Engineer: Which surface of the target does the binder cover? The target is the iron-sulfur cluster assembly protein CyaY from Myxococcota: MERGRFAKLSSKALEHIDDWLGDLEHEDLDVDLAGDVLTLSFSDGGRFIINAHSAAGQIWMAANKDAWHFDYDEATDRWVASKNGDELMATVARTVGARLGQTITP

The binder is a nanobody, numbered sequentially along its chain, and it starts as: QVQLVESGGGLVQAGGSLRLSCAASGFTVSSYIMAWYRQAPGKEREWVAAIIVVGGSTKYADSVKGRFTISRDNAKNTVYLQMNSLKPEDTAVYYCYVVLARAYWGQGTQVTVSA

Structure prediction before any mutation:
Amino acid sequence: MERGRFAKLSSKALEHIDDWLGDLEHEDLDVDLAGDVLTLSFSDGGRFIINAHSAAGQIWMAANKDAWHFDYDEATDRWVASKNGDELMATVARTVGARLGQTITP
Amino acid sequence: QVQLVESGGGLVQAGGSLRLSCAASGFTVSSYIMAWYRQAPGKEREWVAAIIVVGGSTKYADSVKGRFTISRDNAKNTVYLQMNSLKPEDTAVYYCYVVLARAYWGQGTQVTVSA
């Protein structure tokens, strides 16, 4: 994928997650998007990191003990982890929801 | 549980036709973008066609445009790939594909096109 197209698609994805999680206004979650790095800070001191890696053409995510490398899937307009097939938005919803003790949907 | 089962592959002469089926269970095919991929020996898996949720519009890789048609039958929860004017270059294992909370692949069906 061209770097300009990757930047556009990945920025759109990170901005979407920032807006979605920020709109929760959850007292135990702070969401900060700075450049191509999205940081989710929890009141217990934990952090999840989601960022665009332009050299790899991927969105990377680290949460708890796990990490994902998501590729953009043109066929479905989704970001999918090549190693296990996890979808980005569902993964964020699942991991953040588990941390906060509630179900959230993208 | 999510399952995708492809069928309809086989041996066909160049210029011939085949219709692939992907029977889905555990989700409703009309609710998600459904796609076909293929993988020839020694090559990366490549996208072939997709059918979109709203309006059922379709997209195709340049190499198959005008020859292949993706469709779905919502009552049978099944997606089809009609392959016409087949070429030896179309020889591959064909996979049905969907992304829900994660990506799911069928087991694949072999299509072999002889000269």

Analyst: It covers a patch of strands and loops. On the target, Asp73, Arg78 and Val80 lie in strands, while Ala75, Thr76 and the stretch from Asn84 to Glu87 lie in loops. All structures and outcomes here are computed, not measured. Each variant mutates the baseline, the best binder so far, and is compared with it.

Engineer: Briefly: p.Leu100Tyr, p.Ala101Tyr and p.Ala103Phe, all in CDR3, and binding?

Analyst: They impair predicted binding. In the baseline, Leu100 only grazes the target, while Ala101 and Ala103 form backbone-to-backbone hydrogen bonds with target Glu87 and Gly85. The variant has no reliable binding pose. The added aromatic rings may disturb this close approach, but no single mutation can be blamed.

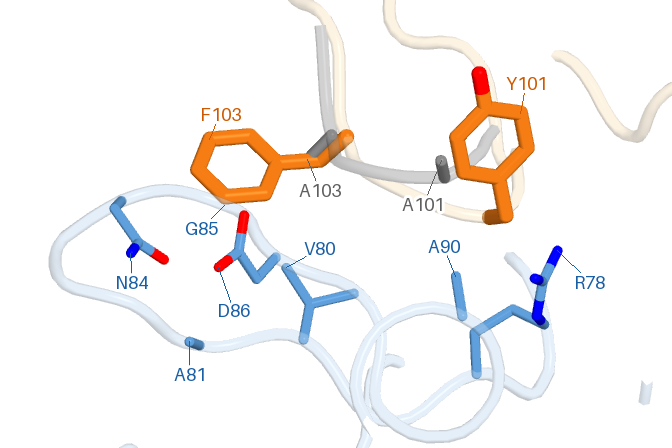
Binder p.Ala101Tyr and p.Ala103Phe overlaid on the baseline pose near target Gly85 and Asp86, with old side chains gray, new ones orange and target residues blue. Dashes in these pictures mark polar contacts in a single prediction; a bond that most other predictions lack is treated as absent in the text.

Engineer: Describe the change in affinity from p.Val99Gly, p.Leu100Met and p.Arg102Met.

Analyst: Predicted affinity falls. CDR3's Val99 nestles among target Thr76, Arg78, Val80 and Glu87, and Arg102 hydrogen-bonds to the backbone of target Asn84. Glycine has no side chain to pack, and methionine lacks arginine's donor groups. Either loss could explain why the variant cannot be placed with confidence.

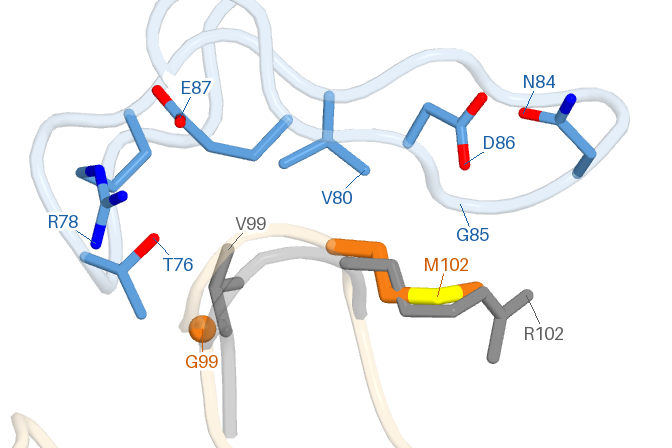
Binder p.Val99Gly and p.Arg102Met overlaid on the baseline pose near target Thr76, Val80 and Asn84.

Engineer: Does p.Ala103Arg raise, lower or preserve binding?

Analyst: It raises predicted binding. Arginine keeps alanine's backbone hydrogen bond and packing with target Gly85, and also reaches target Val80. Its long aliphatic stem probably helps by covering that hydrophobic side chain. This variant becomes the baseline.

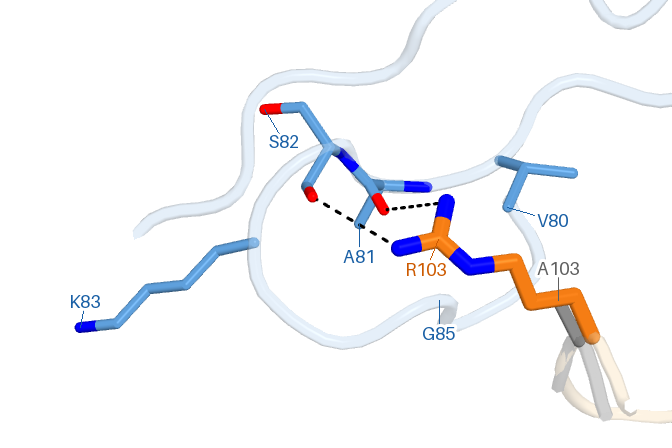
Binder p.Ala103Arg beside target Val80, Ser82 and Gly85.

Engineer: Is the effect of p.Tyr97Val on affinity positive, negative or null?

Analyst: Strongly negative, as modelled. Tyr97, at the base of CDR3, hydrogen-bonds to target Asp73 and rests against both it and Thr76. Valine has neither the reach nor the hydroxyl, which may be why no dependable pose emerges.

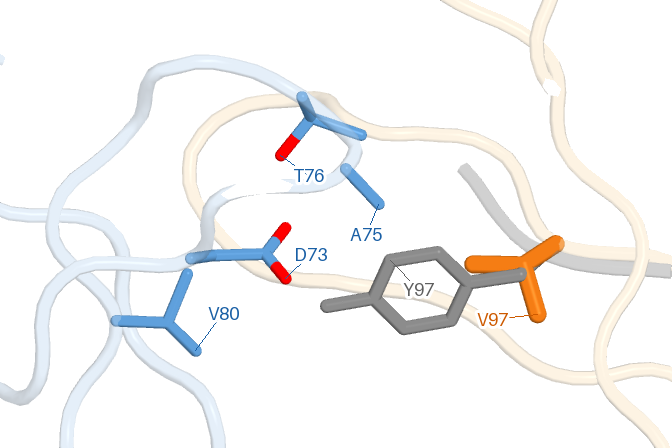
Binder p.Tyr97Val overlaid on the baseline pose near target Asp73 and Thr76.

Engineer: I need a short answer: what is the expected effect of p.Val99Gln?

Analyst: It is expected to diminish binding greatly. A longer, polar side chain replaces the compact valine between target Thr76, Arg78, Val80 and Glu87, and the binding pose becomes uncertain. Glutamine probably fits this space poorly.

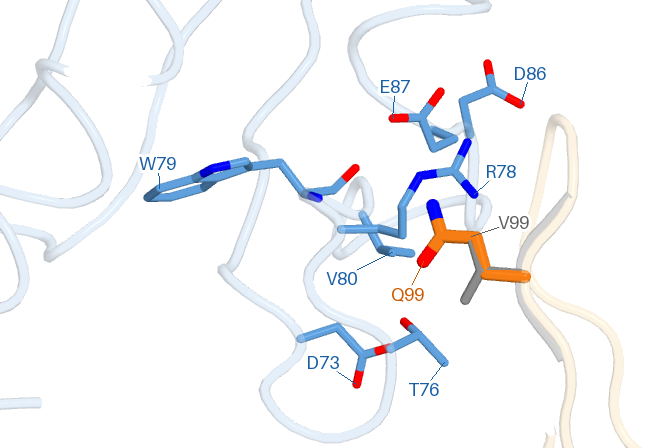
Binder p.Val99Gln overlaid on the baseline pose near target Arg78, Val80 and Glu87.

Engineer: What about p.Ala50Pro, in CDR2?

Analyst: It severely impairs predicted binding, and no trustworthy pose remains. Ala50 merely brushes target Ala75, so lost contact explains little. Proline restricts the backbone and removes its amide hydrogen, so it may distort the nanobody itself.

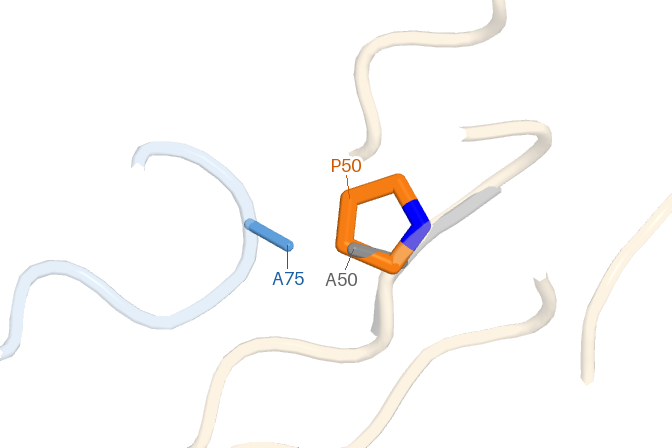
Binder p.Ala50Pro overlaid on the baseline pose near target Ala75.

Engineer: How does affinity change with p.Val99Pro, p.Arg102Phe and p.Arg103Pro?

Analyst: Predicted affinity falls sharply, with no settled pose. The mutations put at risk Val99's packing, Arg102's hydrogen bond to target Asn84 and Arg103's backbone pairing with target Gly85. The prolines could reshape CDR3, and phenylalanine cannot donate a side-chain hydrogen bond, but their effects cannot be separated.

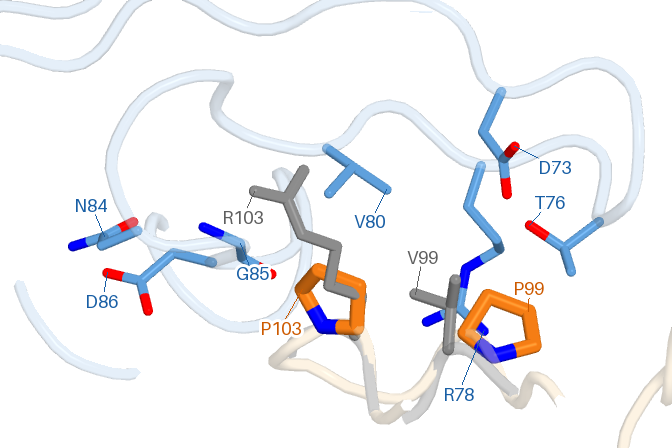
Binder p.Val99Pro and p.Arg103Pro overlaid on the baseline pose near target Thr76, Val80 and Gly85.

Engineer: Does p.Leu100Thr raise binding, lower it or leave it alone?

Analyst: It raises computed binding. In the current baseline, Leu100's backbone hydrogen-bonds to target Arg78, whereas Thr100 only skims target Glu87, so the contacts do not explain the gain. A small polar residue may simply suit a position with so little packing. Thr100 joins Arg103 in the baseline.

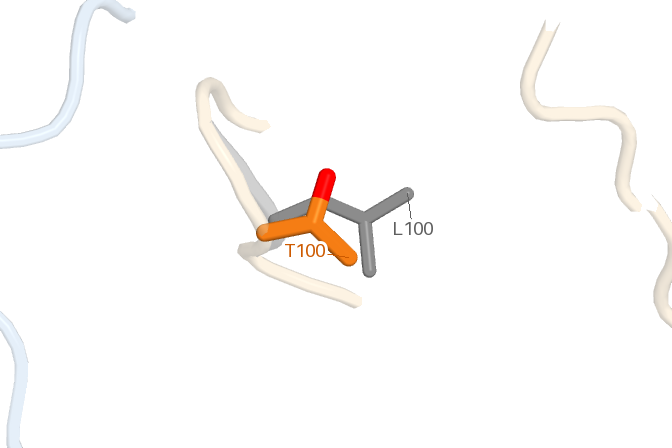
Binder p.Leu100Thr, with no target residue close enough to be drawn.

Engineer: Taken together, are p.Ile33Val, p.Ile52Asp and p.Lys59Arg positive, negative or null?

Analyst: Positive, by prediction. In CDR1, Val33 rests on target Thr76 as isoleucine does. In CDR2, neither residue at 52 makes a lasting contact, but Arg59 hydrogen-bonds to the backbone of target Ala75, where lysine has no stable contact. Arginine's reach and donor groups plausibly help, though the credit belongs to the set. All three carry forward, and in this new baseline the backbones of Val99 and Thr100 hydrogen-bond to target Arg78.

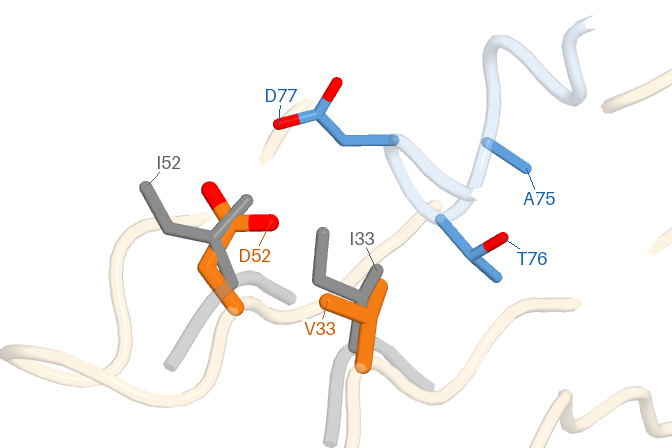
Binder p.Ile33Val and p.Ile52Asp, with target Ala75, Thr76 and Asp77.

Engineer: What should I expect from p.Val99Ile?

Analyst: Much weaker predicted binding. Isoleucine still touches target Thr76, Val80 and Glu87, and adds Asp73, but it loses both the packing and the backbone hydrogen bond with Arg78. Even one extra carbon seems too much for this space.

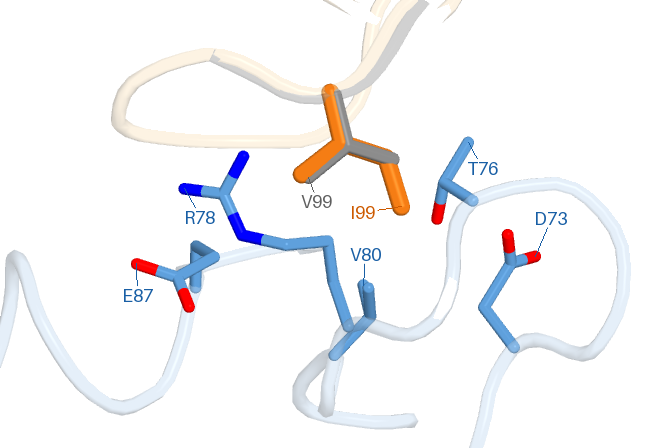
Binder p.Val99Ile among target Asp73, Thr76, Arg78, Val80 and Glu87.

Engineer: Briefly: p.Val99Thr and binding?

Analyst: It impairs predicted binding badly. Threonine is about valine's size and still lies against target Thr76, Arg78 and Glu87, but contact with Val80 and the backbone hydrogen bond to Arg78 disappear. Alongside glutamine and isoleucine, this suggests that the site needs both valine's size and its nonpolar character.

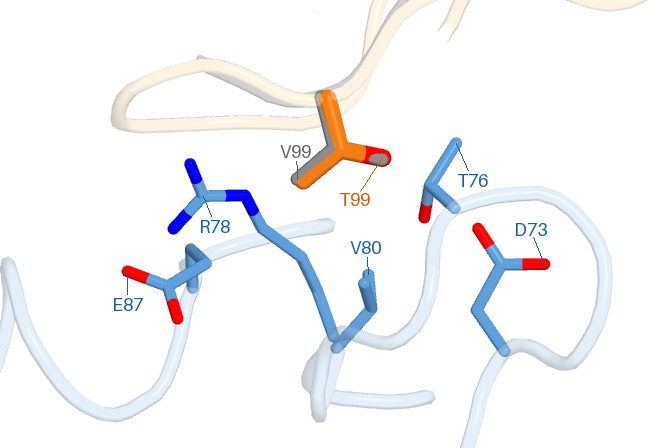
Binder p.Val99Thr among target Thr76, Arg78, Val80 and Glu87.

Engineer: Describe the change in affinity from p.Tyr97Asn.

Analyst: Predicted affinity drops steeply, and the pose is unresolved. Asparagine can donate hydrogen bonds, but it is probably too short to reach target Asp73 as tyrosine does, and it has no ring to lay against Thr76.

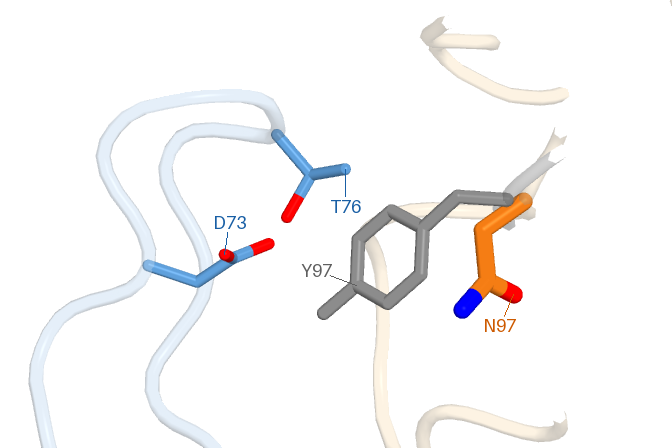
Binder p.Tyr97Asn overlaid on the baseline pose near target Asp73 and Thr76.

Engineer: Do p.Arg59Lys, p.Thr100Leu and p.Arg103Ala together raise, lower or preserve binding?

Analyst: They lower predicted binding substantially. Each restores a starting residue. Lys59 loses the hydrogen bond to target Ala75, and Ala103 keeps its backbone bond to target Gly85 but no longer packs there or on Val80. Leu100 retains the backbone bond to target Arg78. The binder's framework Tyr37 regains a starting hydrogen bond to target Asp73, which does not compensate. This fits the earlier gains without showing which reversal costs most.

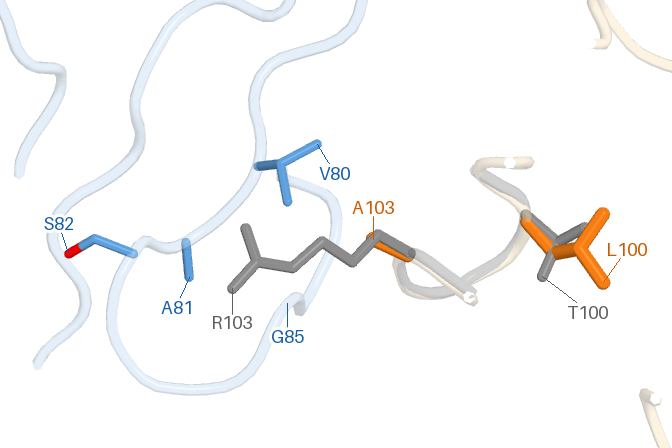
Binder p.Arg103Ala and p.Thr100Leu, with target Val80, Ser82 and Gly85.

Engineer: Is p.Tyr97Glu positive, negative or null?

Analyst: Heavily negative in the prediction, with no credible pose. Glutamate gives up the ring and puts a negative charge where tyrosine donates a hydrogen bond to the negatively charged target Asp73. Repulsion may add to the damage, although neutral valine and asparagine also fare badly here.

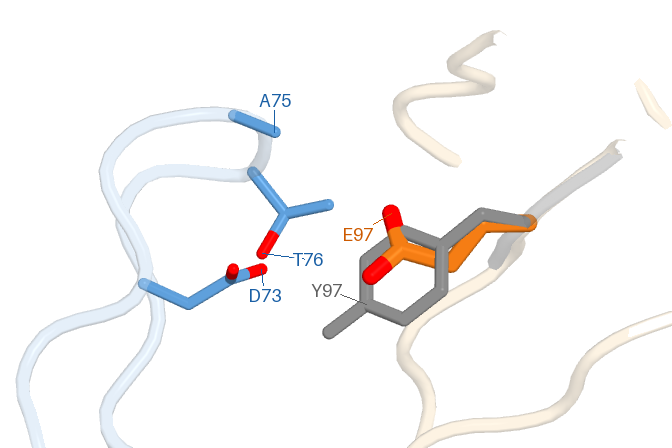
Binder p.Tyr97Glu overlaid on the baseline pose near target Asp73, Ala75 and Thr76.

Engineer: What is the expected effect of p.Val33Thr, p.Val99Lys and p.Arg102Leu?

Analyst: They are expected to diminish binding markedly, and the variant finds no convincing position. Threonine makes the contact with target Thr76 more polar, leucine cannot replace arginine's bond to target Asn84, and lysine brings length and charge beside target Arg78. The single mutations at 99 make lysine a likely contributor, though it is not isolated.

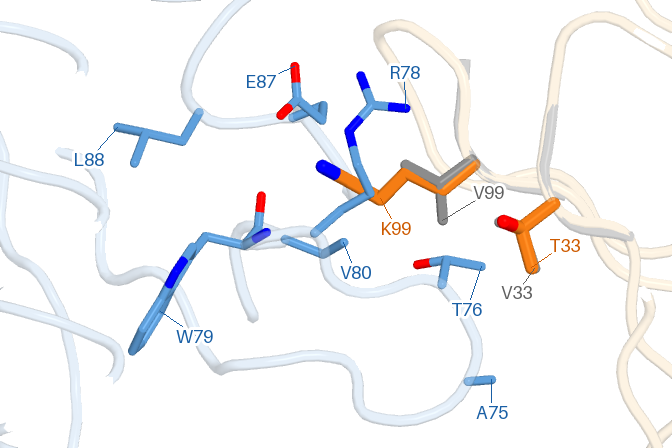
Binder p.Val99Lys and p.Val33Thr overlaid on the baseline pose near target Thr76, Arg78 and Glu87.

Engineer: And p.Ala50Asn, p.Tyr97His and p.Arg102Lys?

Analyst: They impair predicted binding greatly. Asn50 gains a hydrogen bond to the backbone of target Ala75, and Lys102 trades the bond to target Asn84 for packing on Gly85 and a salt bridge with Asp86. However, His97 makes only glancing contact with target Asp73 and Thr76. The pose shifts, Arg59 loses its bond to target Ala75, and Arg103 stops packing on target Gly85. The new polar contacts apparently cannot offset these losses, though no one mutation is singled out.

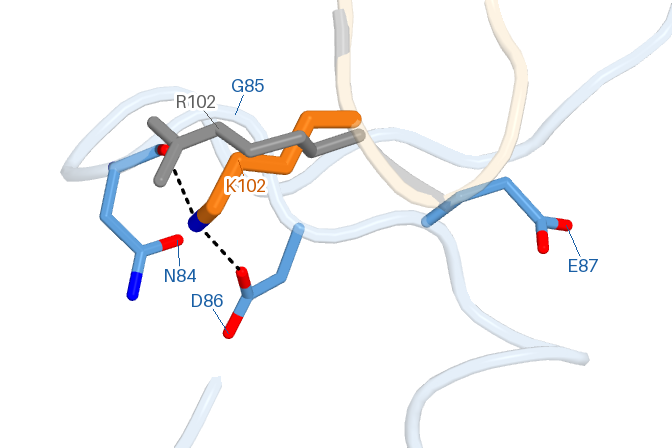
Binder p.Arg102Lys near target Asn84, Gly85 and Asp86.

Engineer: Which design is best overall?

Analyst: The one carrying p.Ile33Val, p.Ile52Asp, p.Lys59Arg, p.Leu100Thr and p.Ala103Arg. It is predicted to bind far better than the starting nanobody, with a confidently modelled interface. Its sequence is: QVQLVESGGGLVQAGGSLRLSCAASGFTVSSYVMAWYRQAPGKEREWVAAIDVVGGSTRYADSVKGRFTISRDNAKNTVYLQMNSLKPEDTAVYYCYVVTARRYWGQGTQVTVSA

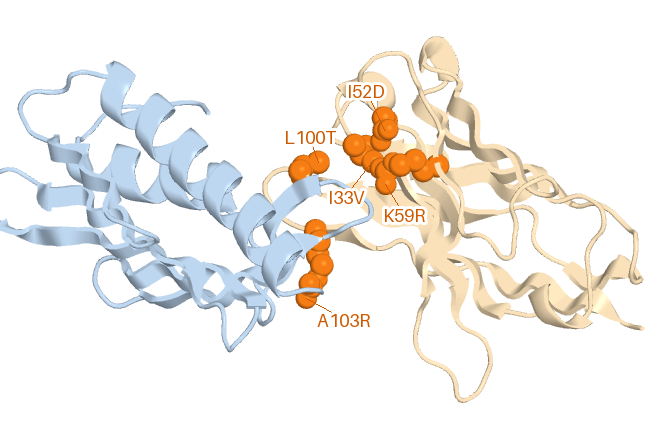
The whole final complex, with the target pale blue, the binder pale orange and side chains that differ from the start as orange spheres.

Engineer: What does this target want from a binder?

Analyst: The predictions favor an interface carried mainly by CDR3. Binder position 97 calls for tyrosine, with its hydroxyl reaching target Asp73 and its ring against Thr76. Position 99 calls for compact, nonpolar valine among target Thr76, Arg78, Val80 and Glu87. The loop's backbone bonds to target Arg78, Glu87 and Gly85, with small residues at 100 and 101. Arginine at 103 adds packing on target Val80, while arginine at 102 reaches target Asn84, although it is never changed alone.

Outside CDR3, the favored design rests Val33 on target Thr76 and Tyr37 on target Ala75, and bonds Arg59 to the backbone of Ala75. The predictions argue against replacing Tyr97 or Val99, even with close relatives, and against proline at 50. Prolines or clustered aromatics in CDR3 also look unfavorable, though that evidence comes only from combined mutations.